Sequence variation in a minibinder against the UPF0235 protein KDB54_03025

The target is KDB54_03025, a bacterial protein of the UPF0235 family, and the sequence used here may represent a single domain of it. The binding site spans several strands, part of a helix and adjoining loops, and combines hydrophobic side chains with charged ones.

Target sequence: MRVRLQPKASRNELKGWKEDPESGERILQARVTAPPVDGKANKALIALLAKEFKTPKSKIRIVQGETSRDKLVELAG

Starting minibinder, 83 residues: DMLAGISDRNIRKVGRVYDWARRNRKSSSAAYRYARRYARGFSQREQDRFYWGLFVSLSLLKANPRASEREARALLMRFVRAQ

Computed backbone of the complex, before any changes:
Amino acid sequence: MRVRLQPKASRNELKGWKEDPESGERILQARVTAPPVDGKANKALIALLAKEFKTPKSKIRIVQGETSRDKLVELAG
Amino acid sequence: DMLAGISDRNIRKVGRVYDWARRNRKSSSAAYRYARRYARGFSQREQDRFYWGLFVSLSLLKANPRASEREARALLMRFVRAQ
């Protein structure tokens, strides 16, 4: 799934799915308090998704956009 | 929790998108675009559950392209019961 990540937000939250008007794709809106340095925001995103799915963090993978706000995320297994 | 209270109608619609993508060998991106036809008239809550169900089910399709819709539904129900 595609994810738009906002780091340094006031709280960790999933804001739901929005359609990108340019591509027509559904993009999950996510916010994390962690800064966008040394993978901290990515780790916070993985933790947030793992909590919401009640699944181990190892099942959540960022497969594209590791250094971008626009990410491709997959559920492994 | 994101899958709590997902309706049987939403589960069936996730299965229809899954089967379409599997039979036609479509990408997850194409499946999400195709799925929009099933989400018309959904509340925001219903849309969120539907797209979360798609994320679970289409993740199986990527990992195992031959997995049946029945197998994808069984996986989705494991996540639903964990709520």

The hydrophobic part of the site includes target residues Met1, Leu14, Trp17, Leu28, Phe53 and Leu75, and the charged part includes Glu19, Glu25, Arg26, Glu52, Lys54 and Glu74. The binder meets this surface with its second, third and fourth helices and both terminal loops. All structures and outcomes are computed, so every effect on binding is a prediction rather than a measurement. Each step is compared with the parent, the best design up to that point.

1. Phe55→Ile + Gln83→Trp scores far below the parent and is discarded. In the parent, Phe55 on helix 3 lies against target Met1, Phe53, Glu74 and Leu75, while the terminal Gln83 makes a backbone hydrogen bond to target Lys54. The variant cannot be placed reliably on the target, and this step alone cannot divide the loss between the two mutations.

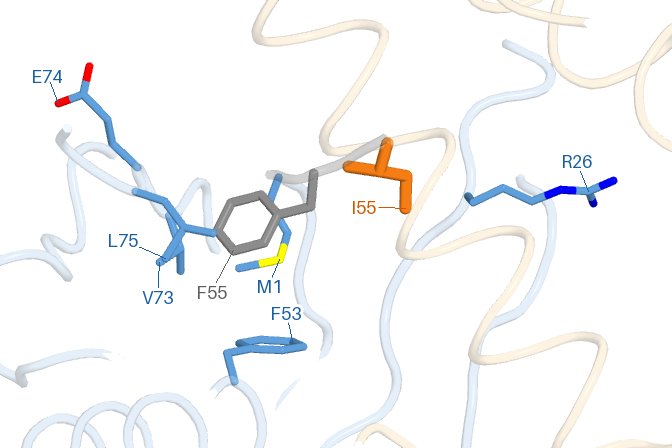
Phe55→Ile near target Met1, Phe53, Glu74 and Leu75, with the old side chain in gray, the new one in orange and target residues in blue. Only one of the repeated predictions is pictured each time, with dashes for its possible hydrogen bonds; the description keeps to bonds found in a majority of the models.

2. Tyr32→Leu + Arg36→Gln, both on helix 2, also scores far below the parent. The pair removes an aromatic ring that rests on target Met1 and a positive charge that forms a salt bridge with target Glu19. Either loss could matter, but there is no dependable model of the complex to show what the replacements do.

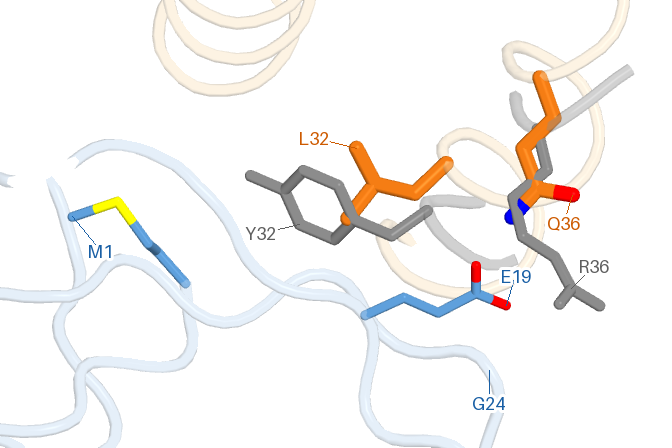
Tyr32→Leu + Arg36→Gln beside target Met1, Glu19 and Gly24.

3. With Phe55→Ile alone, the design again scores far below the parent. Its binding mode is uncertain, and the mutation is sufficient for a drop like that in step 1. Isoleucine is hydrophobic, but its short, branched side chain probably cannot cover the surface that the ring spans between target Met1, Phe53 and Leu75.

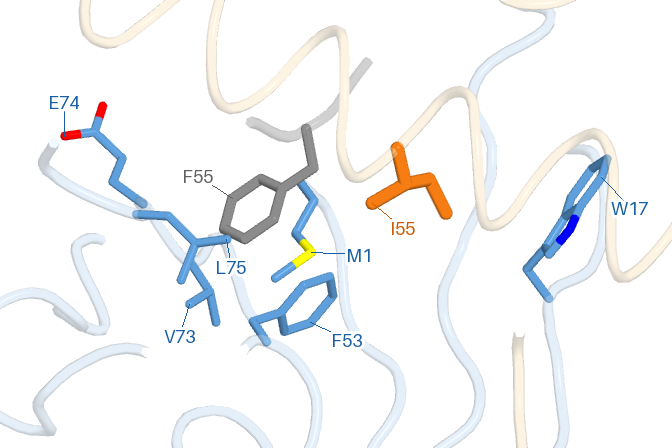
Phe55→Ile among target Met1, Trp17, Phe53, Val73, Glu74 and Leu75.

4. Met2→Phe scores about level with the parent and is not retained. In the binder's N-terminal loop, methionine touches target Leu14 and Glu52, and phenylalanine extends this to Trp17 and Phe53. Binder Arg36 also gains a hydrogen bond to the backbone of target Gly24. The position evidently has room for a ring, although the added contacts bring no predicted benefit.

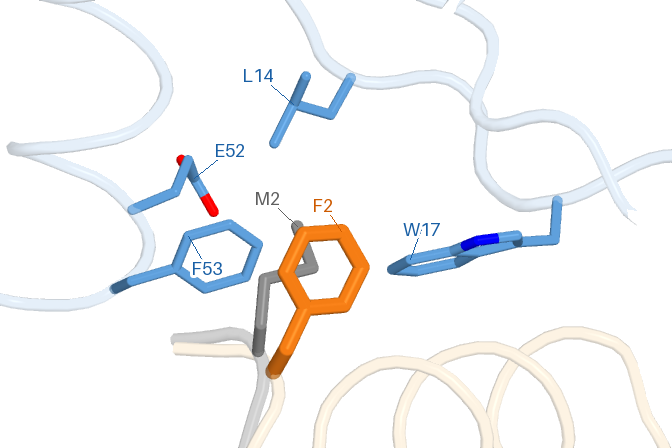
Met2→Phe with target Leu14, Trp17, Glu52 and Phe53.

5. Phe55→Met yields a variant that scores far below the parent. No convincing bound arrangement emerges. Methionine is longer and more adaptable than isoleucine, so reach and hydrophobicity alone seem insufficient. The patch around target Met1, Phe53 and Leu75 may favor the flat, rigid face of phenylalanine.

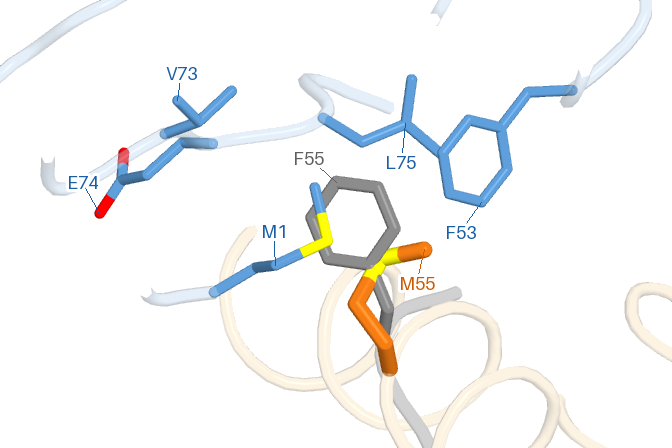
Phe55→Met amid target Met1, Phe53, Val73, Glu74 and Leu75.

6. Phe55→Val scores below the parent. The ring's contacts with the same target patch again give way to an uncertain placement, consistent with an aliphatic group being a poor substitute. The contacts do not explain why valine, the smallest of these replacements, costs less than isoleucine or methionine.

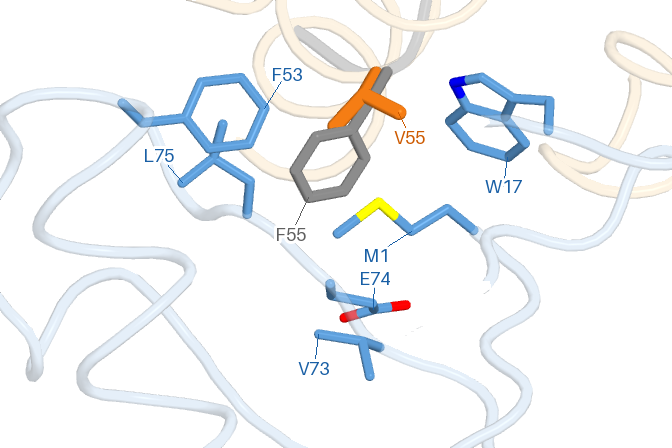
Phe55→Val and target Met1, Trp17, Phe53, Glu74 and Leu75.

7. The helix 3 pair Val56→Tyr + Ser59→Tyr scores below the parent. Binder Val56 ordinarily touches target Phe53, and binder Ser59 sits against target Leu75 and hydrogen bonds to its backbone. Two bulky rings may crowd a closely fitting surface, but the variant's position is too uncertain to confirm this or to implicate either one.

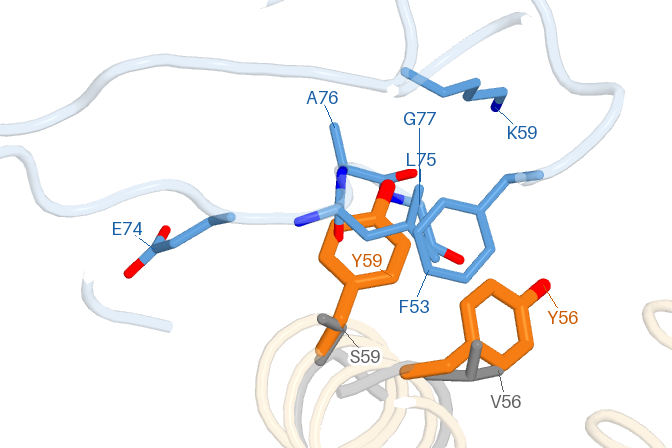
Val56→Tyr + Ser59→Tyr, superimposed on the parent's pose, with target Phe53, Glu74, Leu75, Ala76 and Gly77.

8. Phe55→Tyr + Val56→Ile scores far below the parent. Both original residues contact target Phe53, and the variant has no well-defined docking geometry. The additions are small, a hydroxyl and one extra carbon. Burying the hydroxyl among hydrophobic groups could be costly, or isoleucine could crowd the site, and the two effects cannot be separated here.

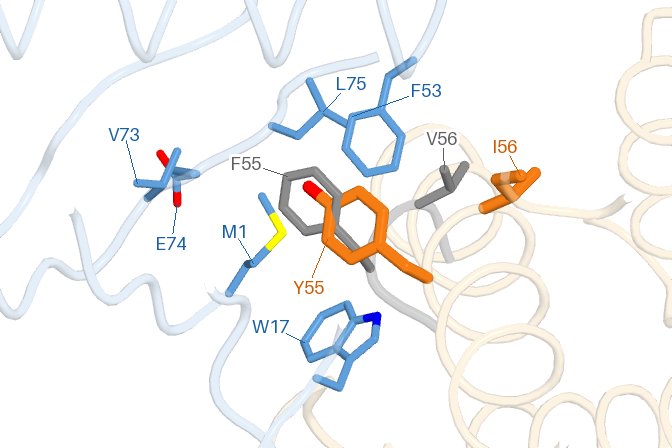
Phe55→Tyr + Val56→Ile near target Met1, Trp17, Phe53 and Leu75.

9. With Asp1→Glu + Phe79→Leu, the design scores below the parent. Binder Asp1 only grazes target Glu52 and Lys54, whereas Phe79 on helix 4 rests against target Phe53 and Leu75. Loss of the ring is therefore the more plausible cause, though neither mutation is tested alone and the new contacts cannot be assigned.

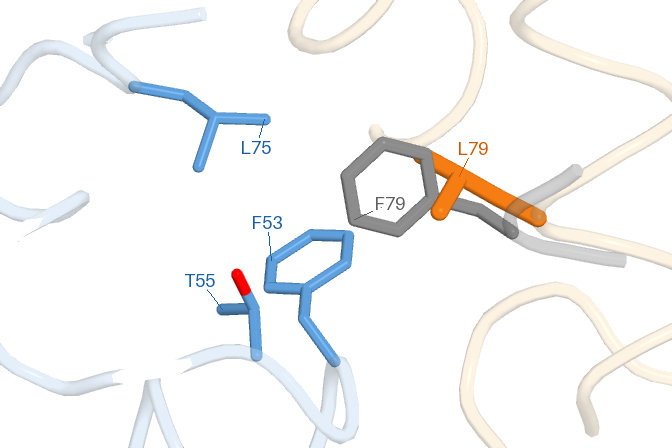
Phe79→Leu beside target Phe53, Thr55 and Leu75.

10. Arg33→Tyr + Gln47→Ser scores below the parent, which is still the starting design. Arg33 on helix 2 lies along target Glu25, and Gln47 on helix 3 hydrogen bonds to target Arg26. Tyrosine removes a positive charge beside an acidic residue, and serine may be too short for the hydrogen bond. Without a trustworthy complex, both explanations remain tentative.

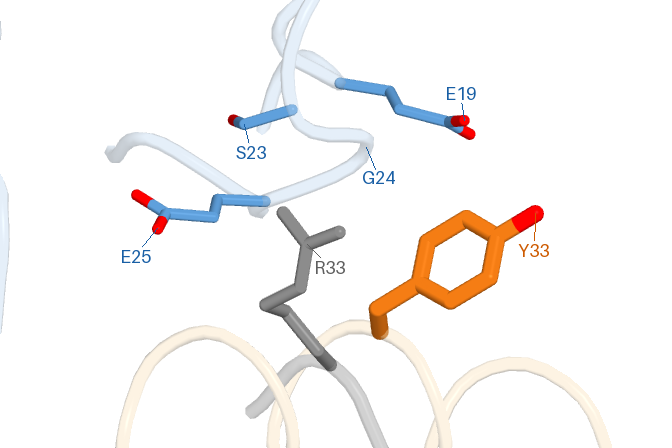
Arg33→Tyr with target Glu19, Ser23, Gly24 and Glu25.

11. Asp1→Ser scores above the parent and is carried forward. Aspartate makes glancing contact with target Glu52 and Lys54, and serine keeps only the former. Neighboring binder Met2 also loses its contact with target Leu14. Removing a negative charge near target Glu52 may relieve repulsion, but the contacts themselves offer little explanation.

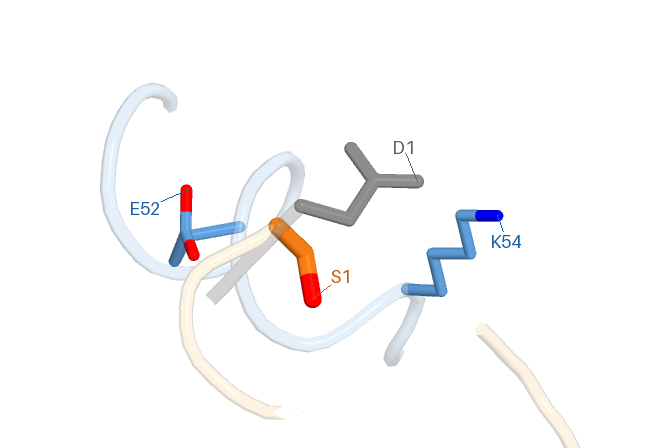
Asp1→Ser near target Glu52 and Lys54.

12. Arg33→Leu scores about the same as the new parent and is set aside. Leucine keeps the contact with target Glu25 and adds Gly24. Elsewhere, binder Met2 regains target Leu14, while binder Tyr51 loses a hydrogen bond to target Arg26. These changes may offset each other, and a positive charge at position 33 appears dispensable.

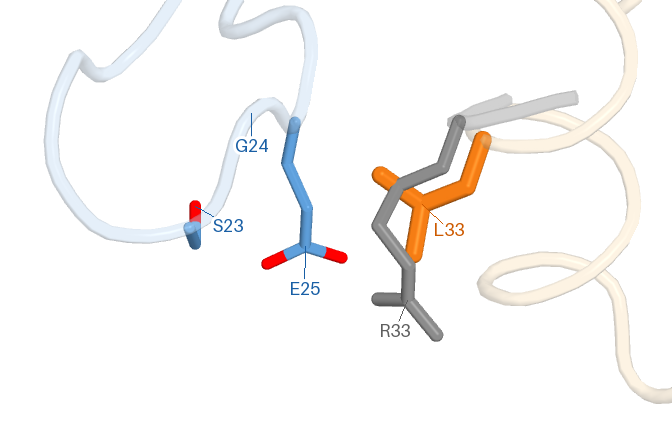
Arg33→Leu alongside target Ser23, Gly24 and Glu25.

13. The Gln47→Asn variant scores on a par with the parent, so glutamine stays. The shorter amide gives up the hydrogen bond to target Arg26 and only brushes that residue and Trp17. This suggests that the bond contributes little to predicted binding.

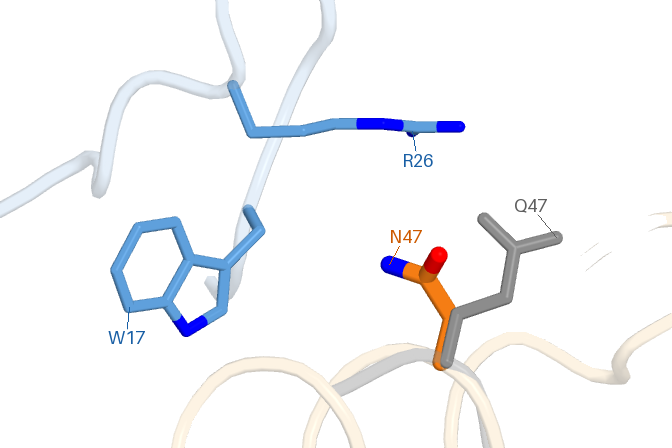
Gln47→Asn with target Trp17 and Arg26.

14. Arg36→Asn + Leu75→Tyr scores above the parent, and both mutations are kept. Binder position 36 exchanges its salt bridge with target Glu19 for hydrogen bonds to target Arg26 and the backbone of Gly24, a role suited to an amide that can both donate and accept. On helix 4, binder Leu75 has no persistent contact, whereas tyrosine lightly touches the target's own Leu75, Ala76 and Gly77. Binder Phe79 loses contact with target Phe53. The new hydrogen bonds may account for the gain, but neither mutation is isolated.

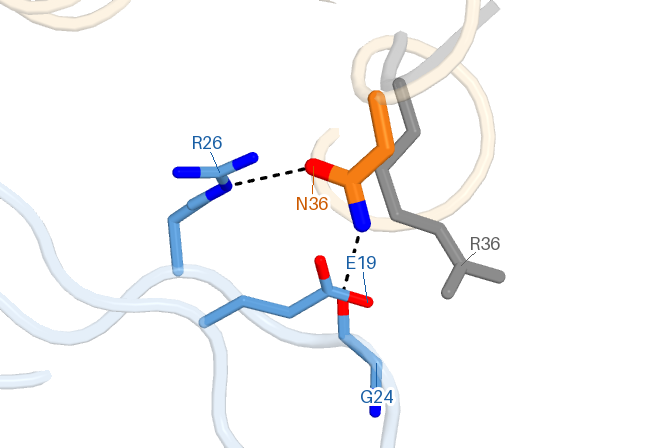
Arg36→Asn among target Glu19, Gly24 and Arg26.

15. Gln44→Met + Asp48→Tyr scores far below the parent and is dropped. Both original helix 3 residues hydrogen bond to the backbone of target Trp17. Methionine makes no lasting contact, and tyrosine lies against target Gly16 and Trp17 without that bond. Binder Ser1 gains contact with target Lys54, but binder Leu3 and Tyr32 lose target Phe53 and Trp17, respectively, and binder Ser59 loses its hydrogen bond to target Leu75. The strand backbone probably needs polar partners, and the scattered losses suggest a wider shift in fit.

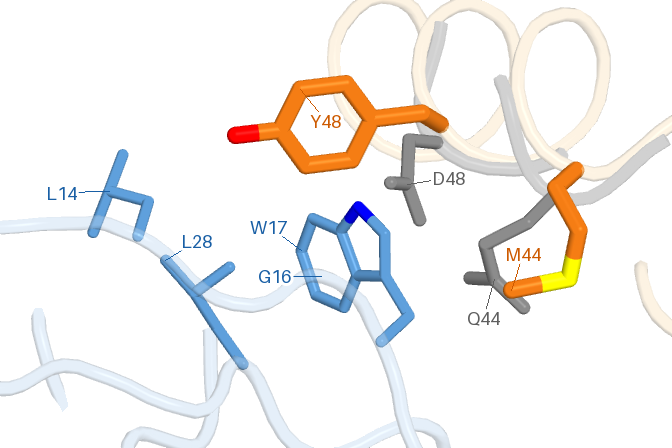
Gln44→Met + Asp48→Tyr near target Leu14, Gly16, Trp17 and Leu28.

16. Trp52→Met scores far above the parent and is adopted. From helix 3, tryptophan touches target Met1, Leu14, Trp17, Leu28, Leu49 and Phe53, of which methionine keeps Trp17, Leu28 and Phe53. Binder Met2, Asp48 and Phe79 gain contacts with target Leu28, Gly16 and Phe53, respectively, while binder Gln83 loses its backbone hydrogen bond to target Lys54. The slimmer, flexible side chain may let the surrounding interface settle more closely, even though it touches less of the target itself.

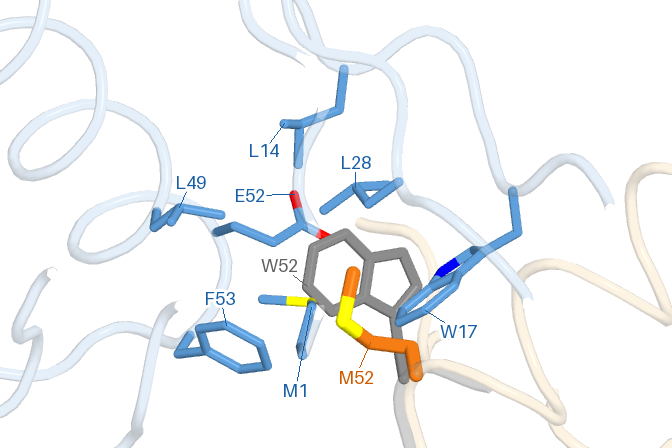
Trp52→Met amid target Met1, Leu14, Trp17, Leu28, Leu49 and Phe53.

The best design overall carries Asp1→Ser + Arg36→Asn + Trp52→Met + Leu75→Tyr. It scores far above the starting design, and its interface is predicted with confidence.

Final sequence: SMLAGISDRNIRKVGRVYDWARRNRKSSSAAYRYANRYARGFSQREQDRFYMGLFVSLSLLKANPRASEREARAYLMRFVRAQ

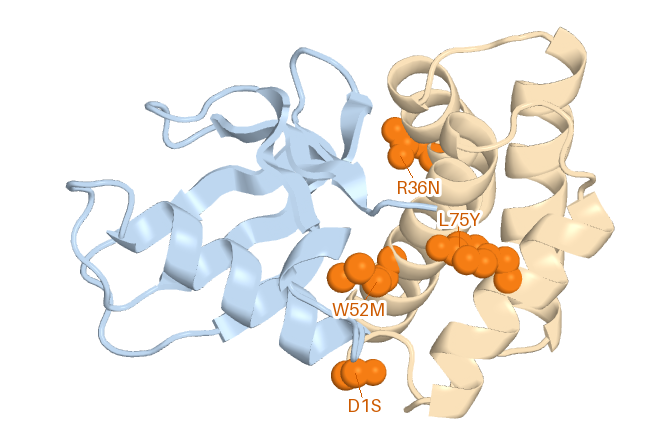
The whole final complex, with the target in pale blue, the binder in pale orange and side chains that differ from the start as orange spheres.

Against this target, the predictions favor a hydrophobic center on binder helix 3, with phenylalanine at position 55 facing target Met1, Phe53 and Leu75, and methionine rather than tryptophan at 52 facing target Trp17, Leu28 and Phe53. Evidence from paired mutations is less direct, but it supports compact residues at binder positions 56 and 59 and phenylalanine at 79. It also supports polar partners for the target backbone, namely binder Gln44 and Asp48 at target Trp17, and binder Asn36, introduced together with Tyr75, at target Gly24. Serine is preferred to aspartate at binder position 1, while positions 2, 33 and 47 tolerate the single substitutions tried. The predictions argue against aliphatic replacements for Phe55, against bulky rings at both 56 and 59, and against trading the hydrogen bonds at 44 and 48 for hydrophobic bulk.